# Side-chain changes in a nanobody against ribosomal protein L22

The target is 50S ribosomal protein L22.

Target sequence: MMSSKVMPRSKGLNLRCKPQMINRAAHRVRGMAVSDAILRLTSQNDKASRLLLKLLNEAIANAEHNLELPSASLFVSCINVGKGVAMKRFRPVMRGMAHKYKKRTTNVEIILGTGEANG

Starting nanobody, numbered sequentially along its chain: EVQLVESGGGLVQAGGSLRLSCVASGIDISYDMLAWYRQPPGNERDWVATIIHSITVYADSVKGRFTVSRDNAKNTLYLQMNSLEPEDTATYYCWDLDYEIWGQGTLVTVSS

Folding the sequences together gives this model.
């Protein structure tokens, strides 16, 4: 059922972290209450977890500031992880030659839900 | 310049209470992700608590005894520590996750 309510969210475009690493961190927190998600992400001290924490903070701020929703009622409804643009780069590898390689980026969207599933 | 300054540490007997303060200058921490860490003597820094907006989370070892809060008017982060145990002895640091800066630390010693 489509809801007319606006769900709090945040987006990070072309983040400088591999999609696989972001998605691994996202799997650990999908569906959690935001307090549990913060606990999980804070205990990890890697780049992917810090990027997700930053996006989560932005989504919570949107919920509290723009939608006047209590943050204690928020949970991670969805984390969409997708490939961002690939930046093509060159590096010299041999005399007179250059090697083309790609730098991957990741698009992330965190969507928070509201509910009283816990009471 | 941007800095965090902890205070409120000291010597306290087991079962006692202390309130630590972390005053920020050069930045407004009202909406920052903030945390407390502690470093027991001879050990690495351990996470204690985090506050993001109105949401607080705690390490299992301190849950129910410690309370993190902030006062935006004073640009200050607090850690209320109750029912202190000798295992709580450590240097306590505040950390701003957004700016990735640490305070200098304040020493808490809990005697039995």

Every structure and binding effect described here is a computational prediction, not a measurement.

## 1. Positions 50, 55 and 98

Changing the nanobody's Thr50 to Asp, Ile55 to Leu and Asp98 to Tyr is predicted to be highly unfavorable. Ile55, in CDR2, originally packs against target Val34, Ser35, Ile38 and Ser71, while the other two make only marginal contact. The mutant cannot be placed reliably on the target, so the starting sequence remains the working design.

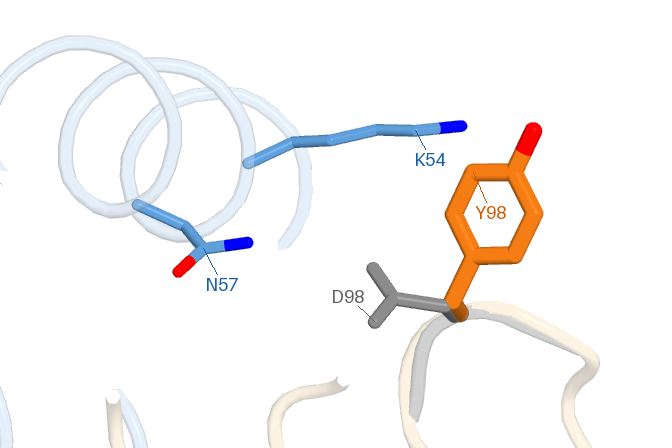
Asp98 to Tyr, overlaid on the earlier pose near target Lys54 and Asn57, with the old side chain gray, the new orange and the target's residues blue. Throughout, dashed lines are the polar contacts of just the one model drawn; the discussion ignores those that don't recur across predictions.

## 2. Positions 52, 54 and 55

The mutant with Ile52 to Ala, Ser54 to Trp and Ile55 to Thr is modelled as a severely compromised binder, with no dependable pose. Ile52 ordinarily rests on target Ile38 and Asn57, and Ser54 hydrogen-bonds to target Glu64 and Ser71. Alanine may leave a gap, and bulky tryptophan is unlikely to reproduce serine's bonds.

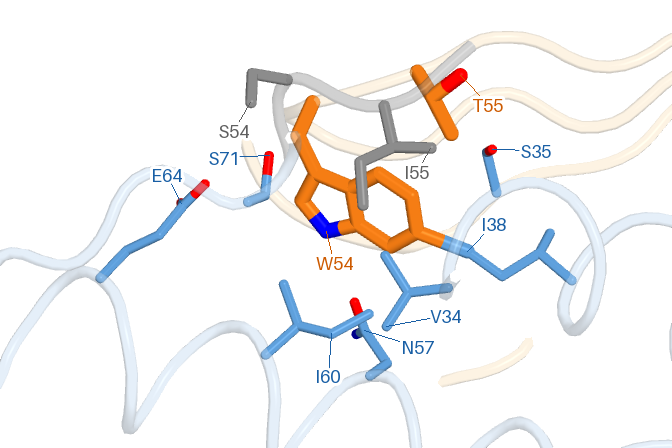
Ser54 to Trp and Ile55 to Thr, beside target Ile38, Glu64 and Ser71.

## 3. Positions 54 and 55

Relative to the working design, a mutant with Ser54 to Arg and Ile55 to Arg is expected to bind far worse. Although arginine could pair with target Glu64, no convincing complex emerges. Two long, charged side chains probably fit poorly where a small hydroxyl and a hydrocarbon sat.

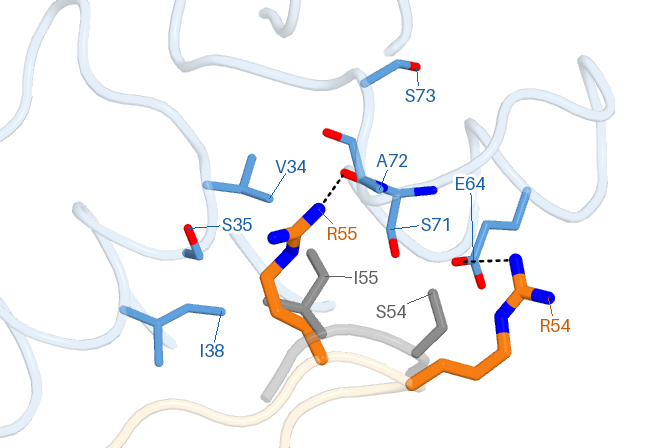
Ser54 to Arg and Ile55 to Arg, near target Val34, Glu64 and Ser71.

## 4. Positions 55 and 100

With Ile55 to Thr and Glu100 to Asp, the predicted complex weakens sharply and its geometry becomes uncertain. Glu100 only grazes target Arg50, which suggests that the greater cost is placing a hydroxyl against hydrophobic target Val34 and Ile38. Neither change is tested alone.

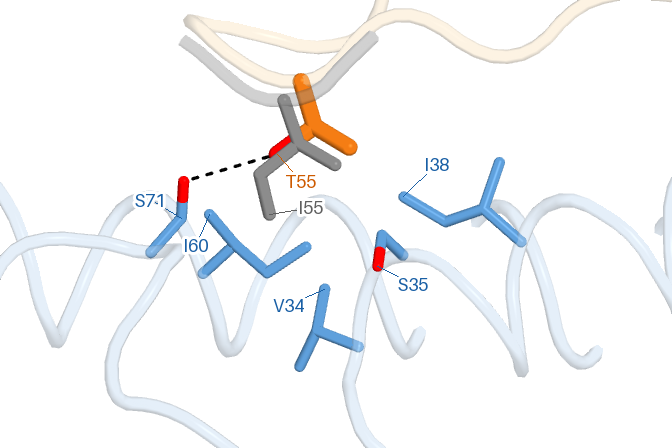
Ile55 to Thr, among target Val34, Ser35 and Ile38.

## 5. Positions 50, 57 and 97

In silico, Thr50 to Ile, Val57 to Asn and Leu97 to Tyr lower affinity steeply, leaving no trustworthy pose. Val57 normally lies against target Ser35, Ile38 and Leu39, a mostly nonpolar patch that may suit an amide poorly. Added bulk at the two lightly contacting positions could also contribute.

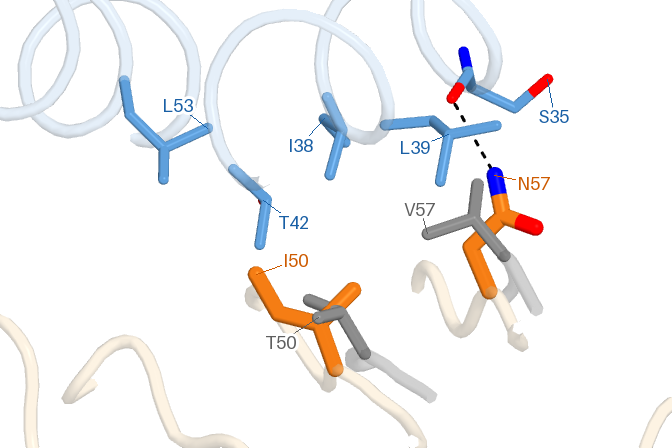
Val57 to Asn and Thr50 to Ile, facing target Ile38, Leu39 and Thr42.

## 6. Positions 32, 53 and 97

Together, Asp32 to His, His53 to Gln and Leu97 to Asn are predicted to be favorable. Gln53 keeps histidine's hydrogen bond to target Asn57 and its packing on Ile60 and Ala61, but bonds to target His65 instead of Glu64. Where leucine only brushed target Leu53, Asn97 hydrogen-bonds to the backbone of target Arg50.

His32 just reaches target Asn57, which Met33 no longer packs against, and Asp98 gains packing and a backbone hydrogen bond with target Lys54. The new polar contacts plausibly help, though no single change can be credited. All three enter the working design.

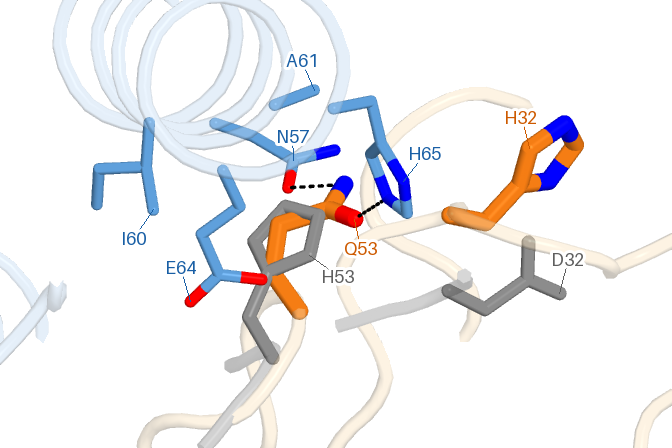
His53 to Gln and Asp32 to His, near target Asn57, Glu64 and His65.

## 7. Positions 53, 55 and 98

The mutant carrying Gln53 to Leu, Ile55 to Asn and Asp98 to Tyr behaves computationally as a much poorer binder, without a settled pose. Leucine cannot make glutamine's hydrogen bonds, asparagine brings polarity to a hydrophobic patch, and tyrosine may disturb the contact with target Lys54.

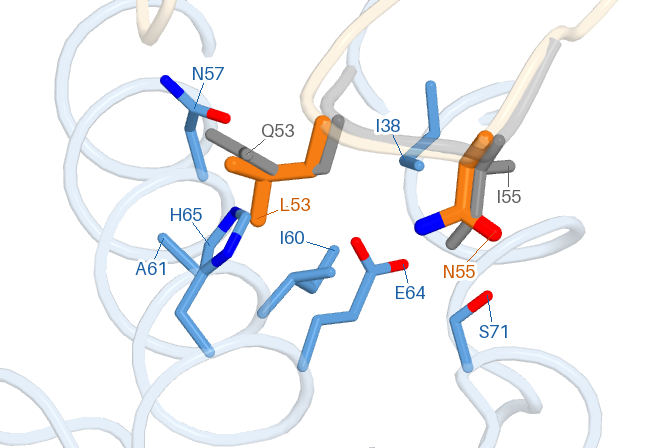
Ile55 to Asn and Gln53 to Leu, overlaid on the earlier pose near target Ile38, Asn57 and His65.

## 8. Positions 52, 54 and 98

A mutant with Ile52 to Leu, Ser54 to Thr and Asp98 to Ser is expected to bind far worse than the working design. Its contacts cannot be assigned. The first two changes preserve chemistry but alter branching, hinting that shape matters near target Ile38 and Glu64. Losing a negative charge beside target Lys54 may also hurt.

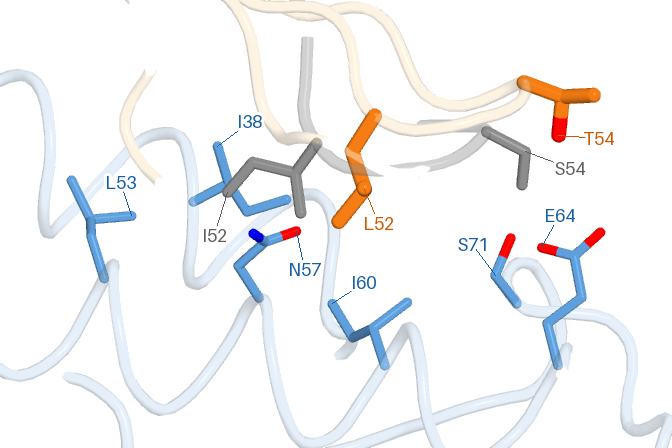
Ile52 to Leu and Ser54 to Thr, beside target Ile38, Asn57 and Glu64.

## 9. Positions 31 and 50

Owing to Tyr31 to Trp and Thr50 to Leu, the modelled complex weakens. Trp31 retains the backbone hydrogen bond to target Asn57 and adds packing on His65, while Leu50 meets target Thr42 more fully. Asp98 loses its packing against target Lys54, but the contacts do not clearly explain the decline.

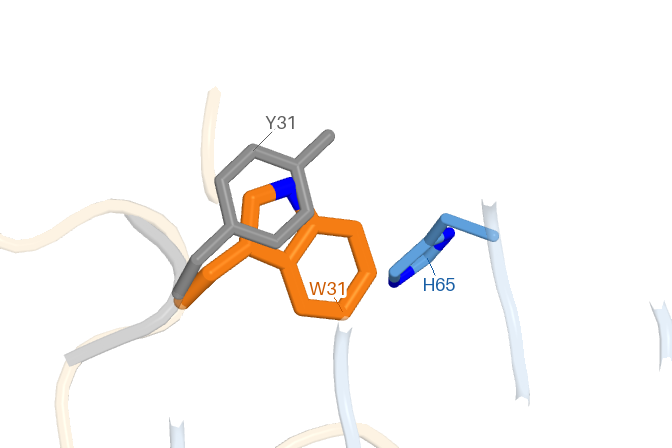
Tyr31 to Trp, beside target His65.

## 10. Positions 50 and 52

With Thr50 to Tyr and Ile52 to Leu, computed affinity falls far below that of the working design, and no reliable arrangement appears. Both positions face target Ile38, where an aromatic ring and a differently branched neighbor may cause crowding.

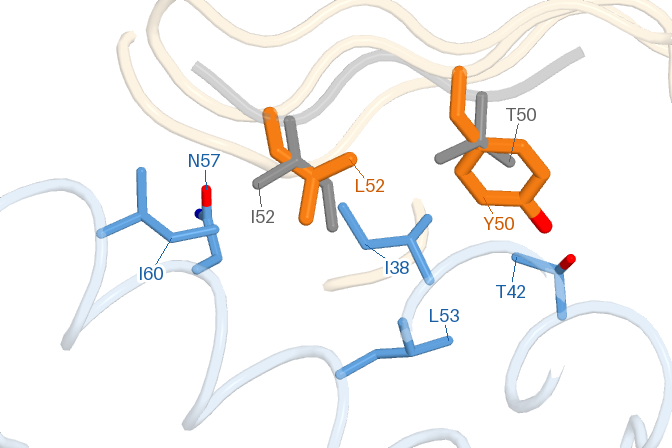
Ile52 to Leu and Thr50 to Tyr, facing target Ile38, Thr42 and Asn57.

## 11. Positions 33 and 52

For Met33 to Leu with Ile52 to Val, the prediction is favorable. Leu33 keeps methionine's contact with target Leu53 and adds Asn57, while the smaller Val52 still reaches target Ile38 and Asn57. Ser54 gains a backbone hydrogen bond to target Glu64 as Asp98 loses its own to target Lys54. Shorter side chains may seat more easily against these helices, and both changes are carried forward.

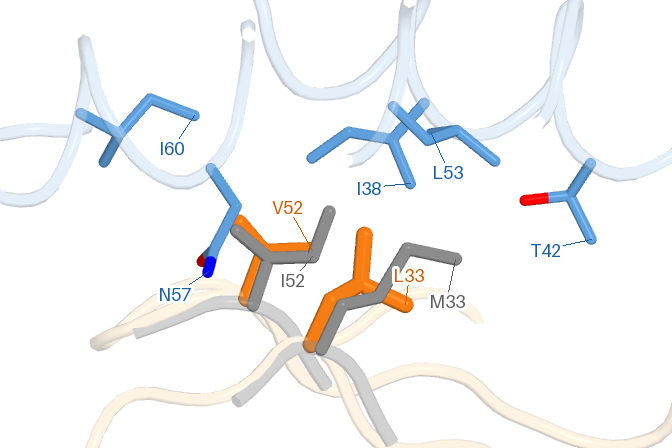
Ile52 to Val and Met33 to Leu, against target Ile38, Leu53 and Asn57.

## 12. Positions 33 and 55

The mutant with Leu33 to Phe and Ile55 to Val is modelled as a greatly impaired binder. Phe33 contacts target Leu53 but loses Asn57, and Val55 keeps target Ser35 and Ile38 but loses Val34, Ile60 and Ser71. The bond from Asn97 to target Arg50 also disappears, perhaps because the ring holds the surfaces apart.

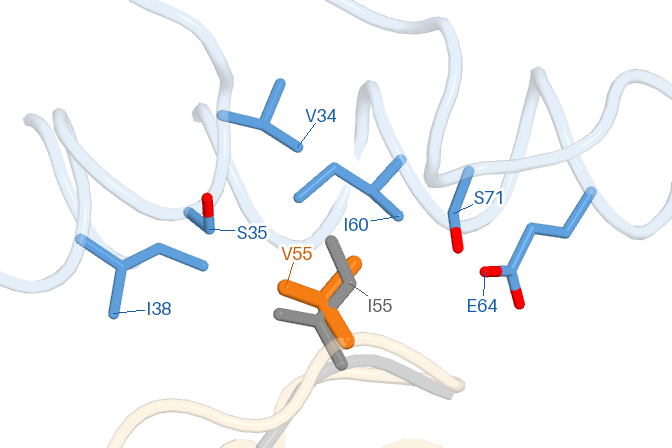
Ile55 to Val, among target Val34, Ile38, Ile60 and Ser71.

## 13. Positions 57 and 97

Relative to the working design, a mutant with Val57 to Gln and Asn97 to Glu is predicted to bind much worse. Its placement is unresolved. Charged glutamate cannot donate a hydrogen bond as asparagine presumably does to the backbone of target Arg50, and glutamine may spoil valine's nonpolar packing.

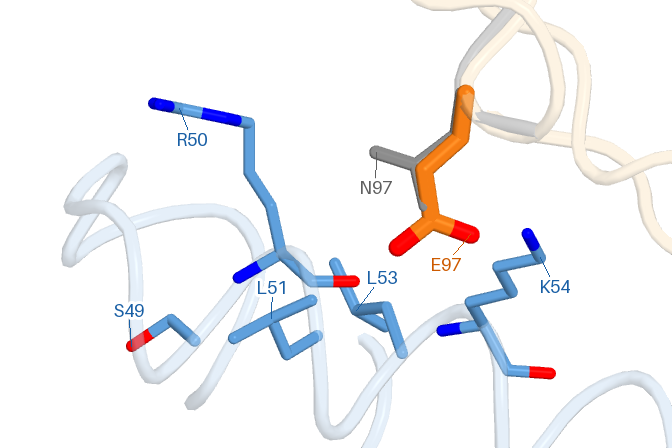
Asn97 to Glu, overlaid on the earlier pose near target Arg50, Leu53 and Lys54.

## 14. Positions 50, 52 and 54

With Thr50 to Arg, Val52 to Gln and Ser54 to His, the computed complex weakens greatly and lacks a credible pose. Each change enlarges a compact CDR2 residue, probably disrupting the packing on target Ile38 or the bonds to target Glu64 and Ser71.

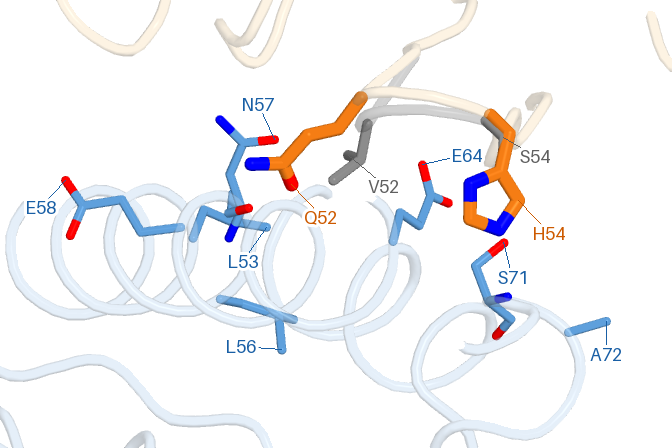
Val52 to Gln and Ser54 to His, overlaid on the earlier pose near target Asn57, Glu64 and Ser71.

## 15. Positions 95, 97 and 98

In silico, Trp95 to Asp, Asn97 to Trp and Asp98 to Trp reduce affinity sharply. Yet Asp95 turns a glancing contact with target Arg50 into a salt bridge, Trp97 covers target Arg50 and Leu53, and Trp98 extends from target Lys54 to Asn57 and Glu58. These gains may not offset losing Asn97's hydrogen bond and Ser54's backbone bond.

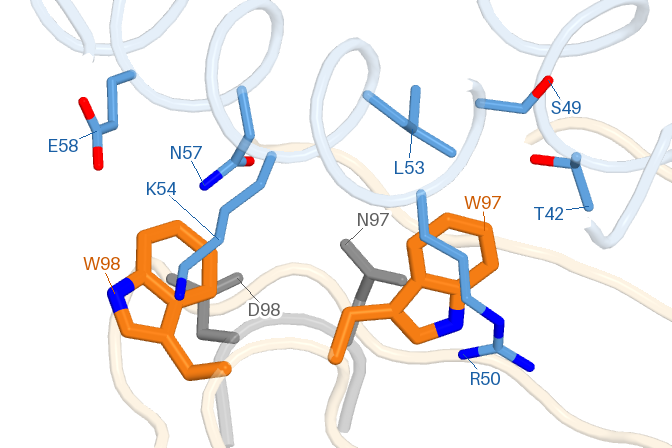
Asn97 to Trp and Asp98 to Trp, along target Arg50, Leu53, Lys54 and Glu58.

## 16. Positions 52, 53 and 97

Combining Val52 to Met, Gln53 to Ile and Asn97 to Leu is predicted to be strongly unfavorable, yielding no well-defined complex. Hydrocarbons cannot replace the amides' hydrogen bonds to target Asn57 and Arg50, and methionine may be too long for valine's space.

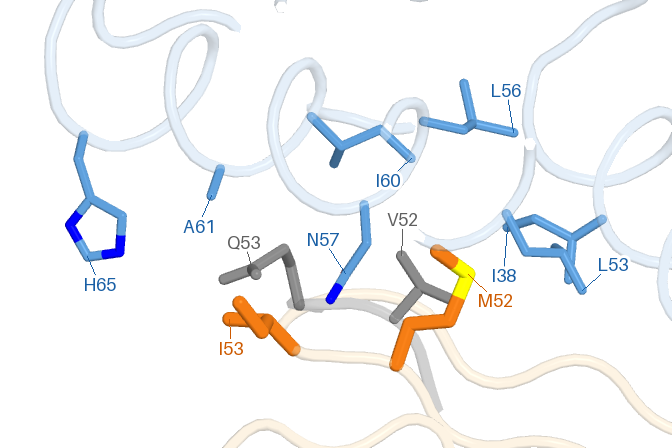
Val52 to Met and Gln53 to Ile, near target Ile38, Asn57 and Ile60.

## 17. Positions 31, 33 and 55

The mutant with Tyr31 to Val, Leu33 to Val and Ile55 to Val is modelled as an improved binder, and all three changes are kept. Val31 gives up target His65 but retains its backbone bond to target Asn57. Val33 preserves leucine's contacts, while Val55 packs only against target Ser35 and Ile38.

Although Ser54 loses its backbone bond, Thr50 now hydrogen-bonds to target Thr42, and Asn97 packs against target Arg50 and Leu53. Val55 also occurs in the much poorer mutant 12, suggesting that its context, perhaps the size of residue 33, decides the outcome.

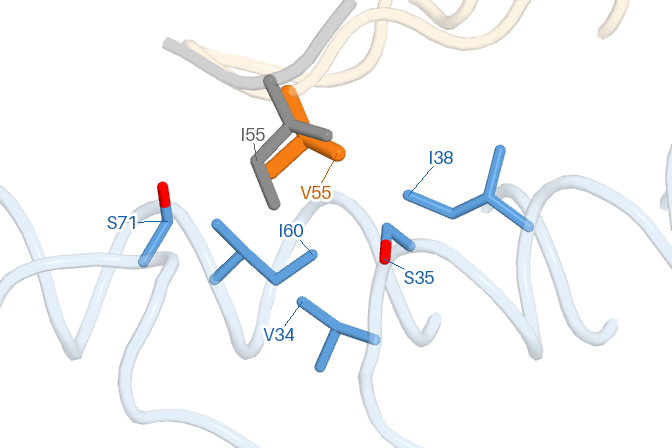
Ile55 to Val, beside target Val34, Ser35 and Ile38.

## What the predictions favor

Mutant 17 is the best design overall, with far better predicted binding than the start.

Final sequence: EVQLVESGGGLVQAGGSLRLSCVASGIDISVHVLAWYRQPPGNERDWVATIVQSVTVYADSVKGRFTVSRDNAKNTLYLQMNSLEPEDTATYYCWDNDYEIWGQGTLVTVSS

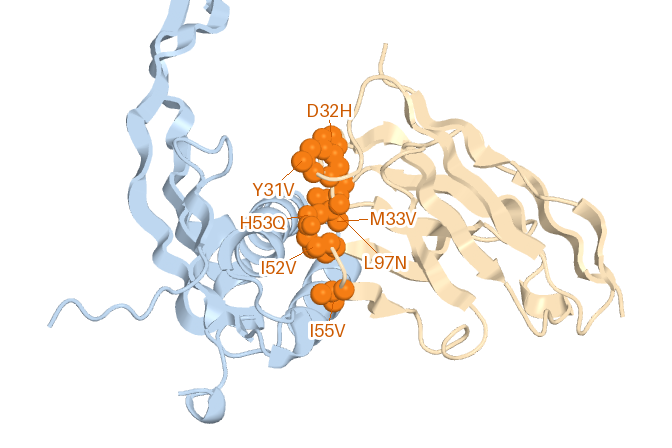
The whole final complex, with the target pale blue, the binder pale orange and side chains that differ from the start as orange spheres.

The predictions favor compact hydrophobic side chains against this target's helices: valines at nanobody positions 52, 55 and 57 around target Ile38, and at 33 against target Leu53 and Asn57. Framework Trp47 covers target Leu39 and Thr42.

Around this packing, they favor neutral hydrogen-bonding groups. Gln53 pairs with target Asn57 and His65, Ser54 with target Glu64 and Ser71, Thr50 with target Thr42, Tyr37 with target Asn45, and Asn97 with the backbone of target Arg50. Position 31 bonds through its backbone and appears to need no ring. Acidic residues meet the basic patch, with Asp98 against target Lys54 and Glu100 forming a salt bridge to target Arg50.

The predictions disfavor mutants with added bulk at 33, 50, 52 or 54, polar residues at 55 or 57, or hydrophobic replacements for the amides at 53 and 97. Because changes always come in combination, these preferences are inferences, but a close fit appears to matter more than extra contacts.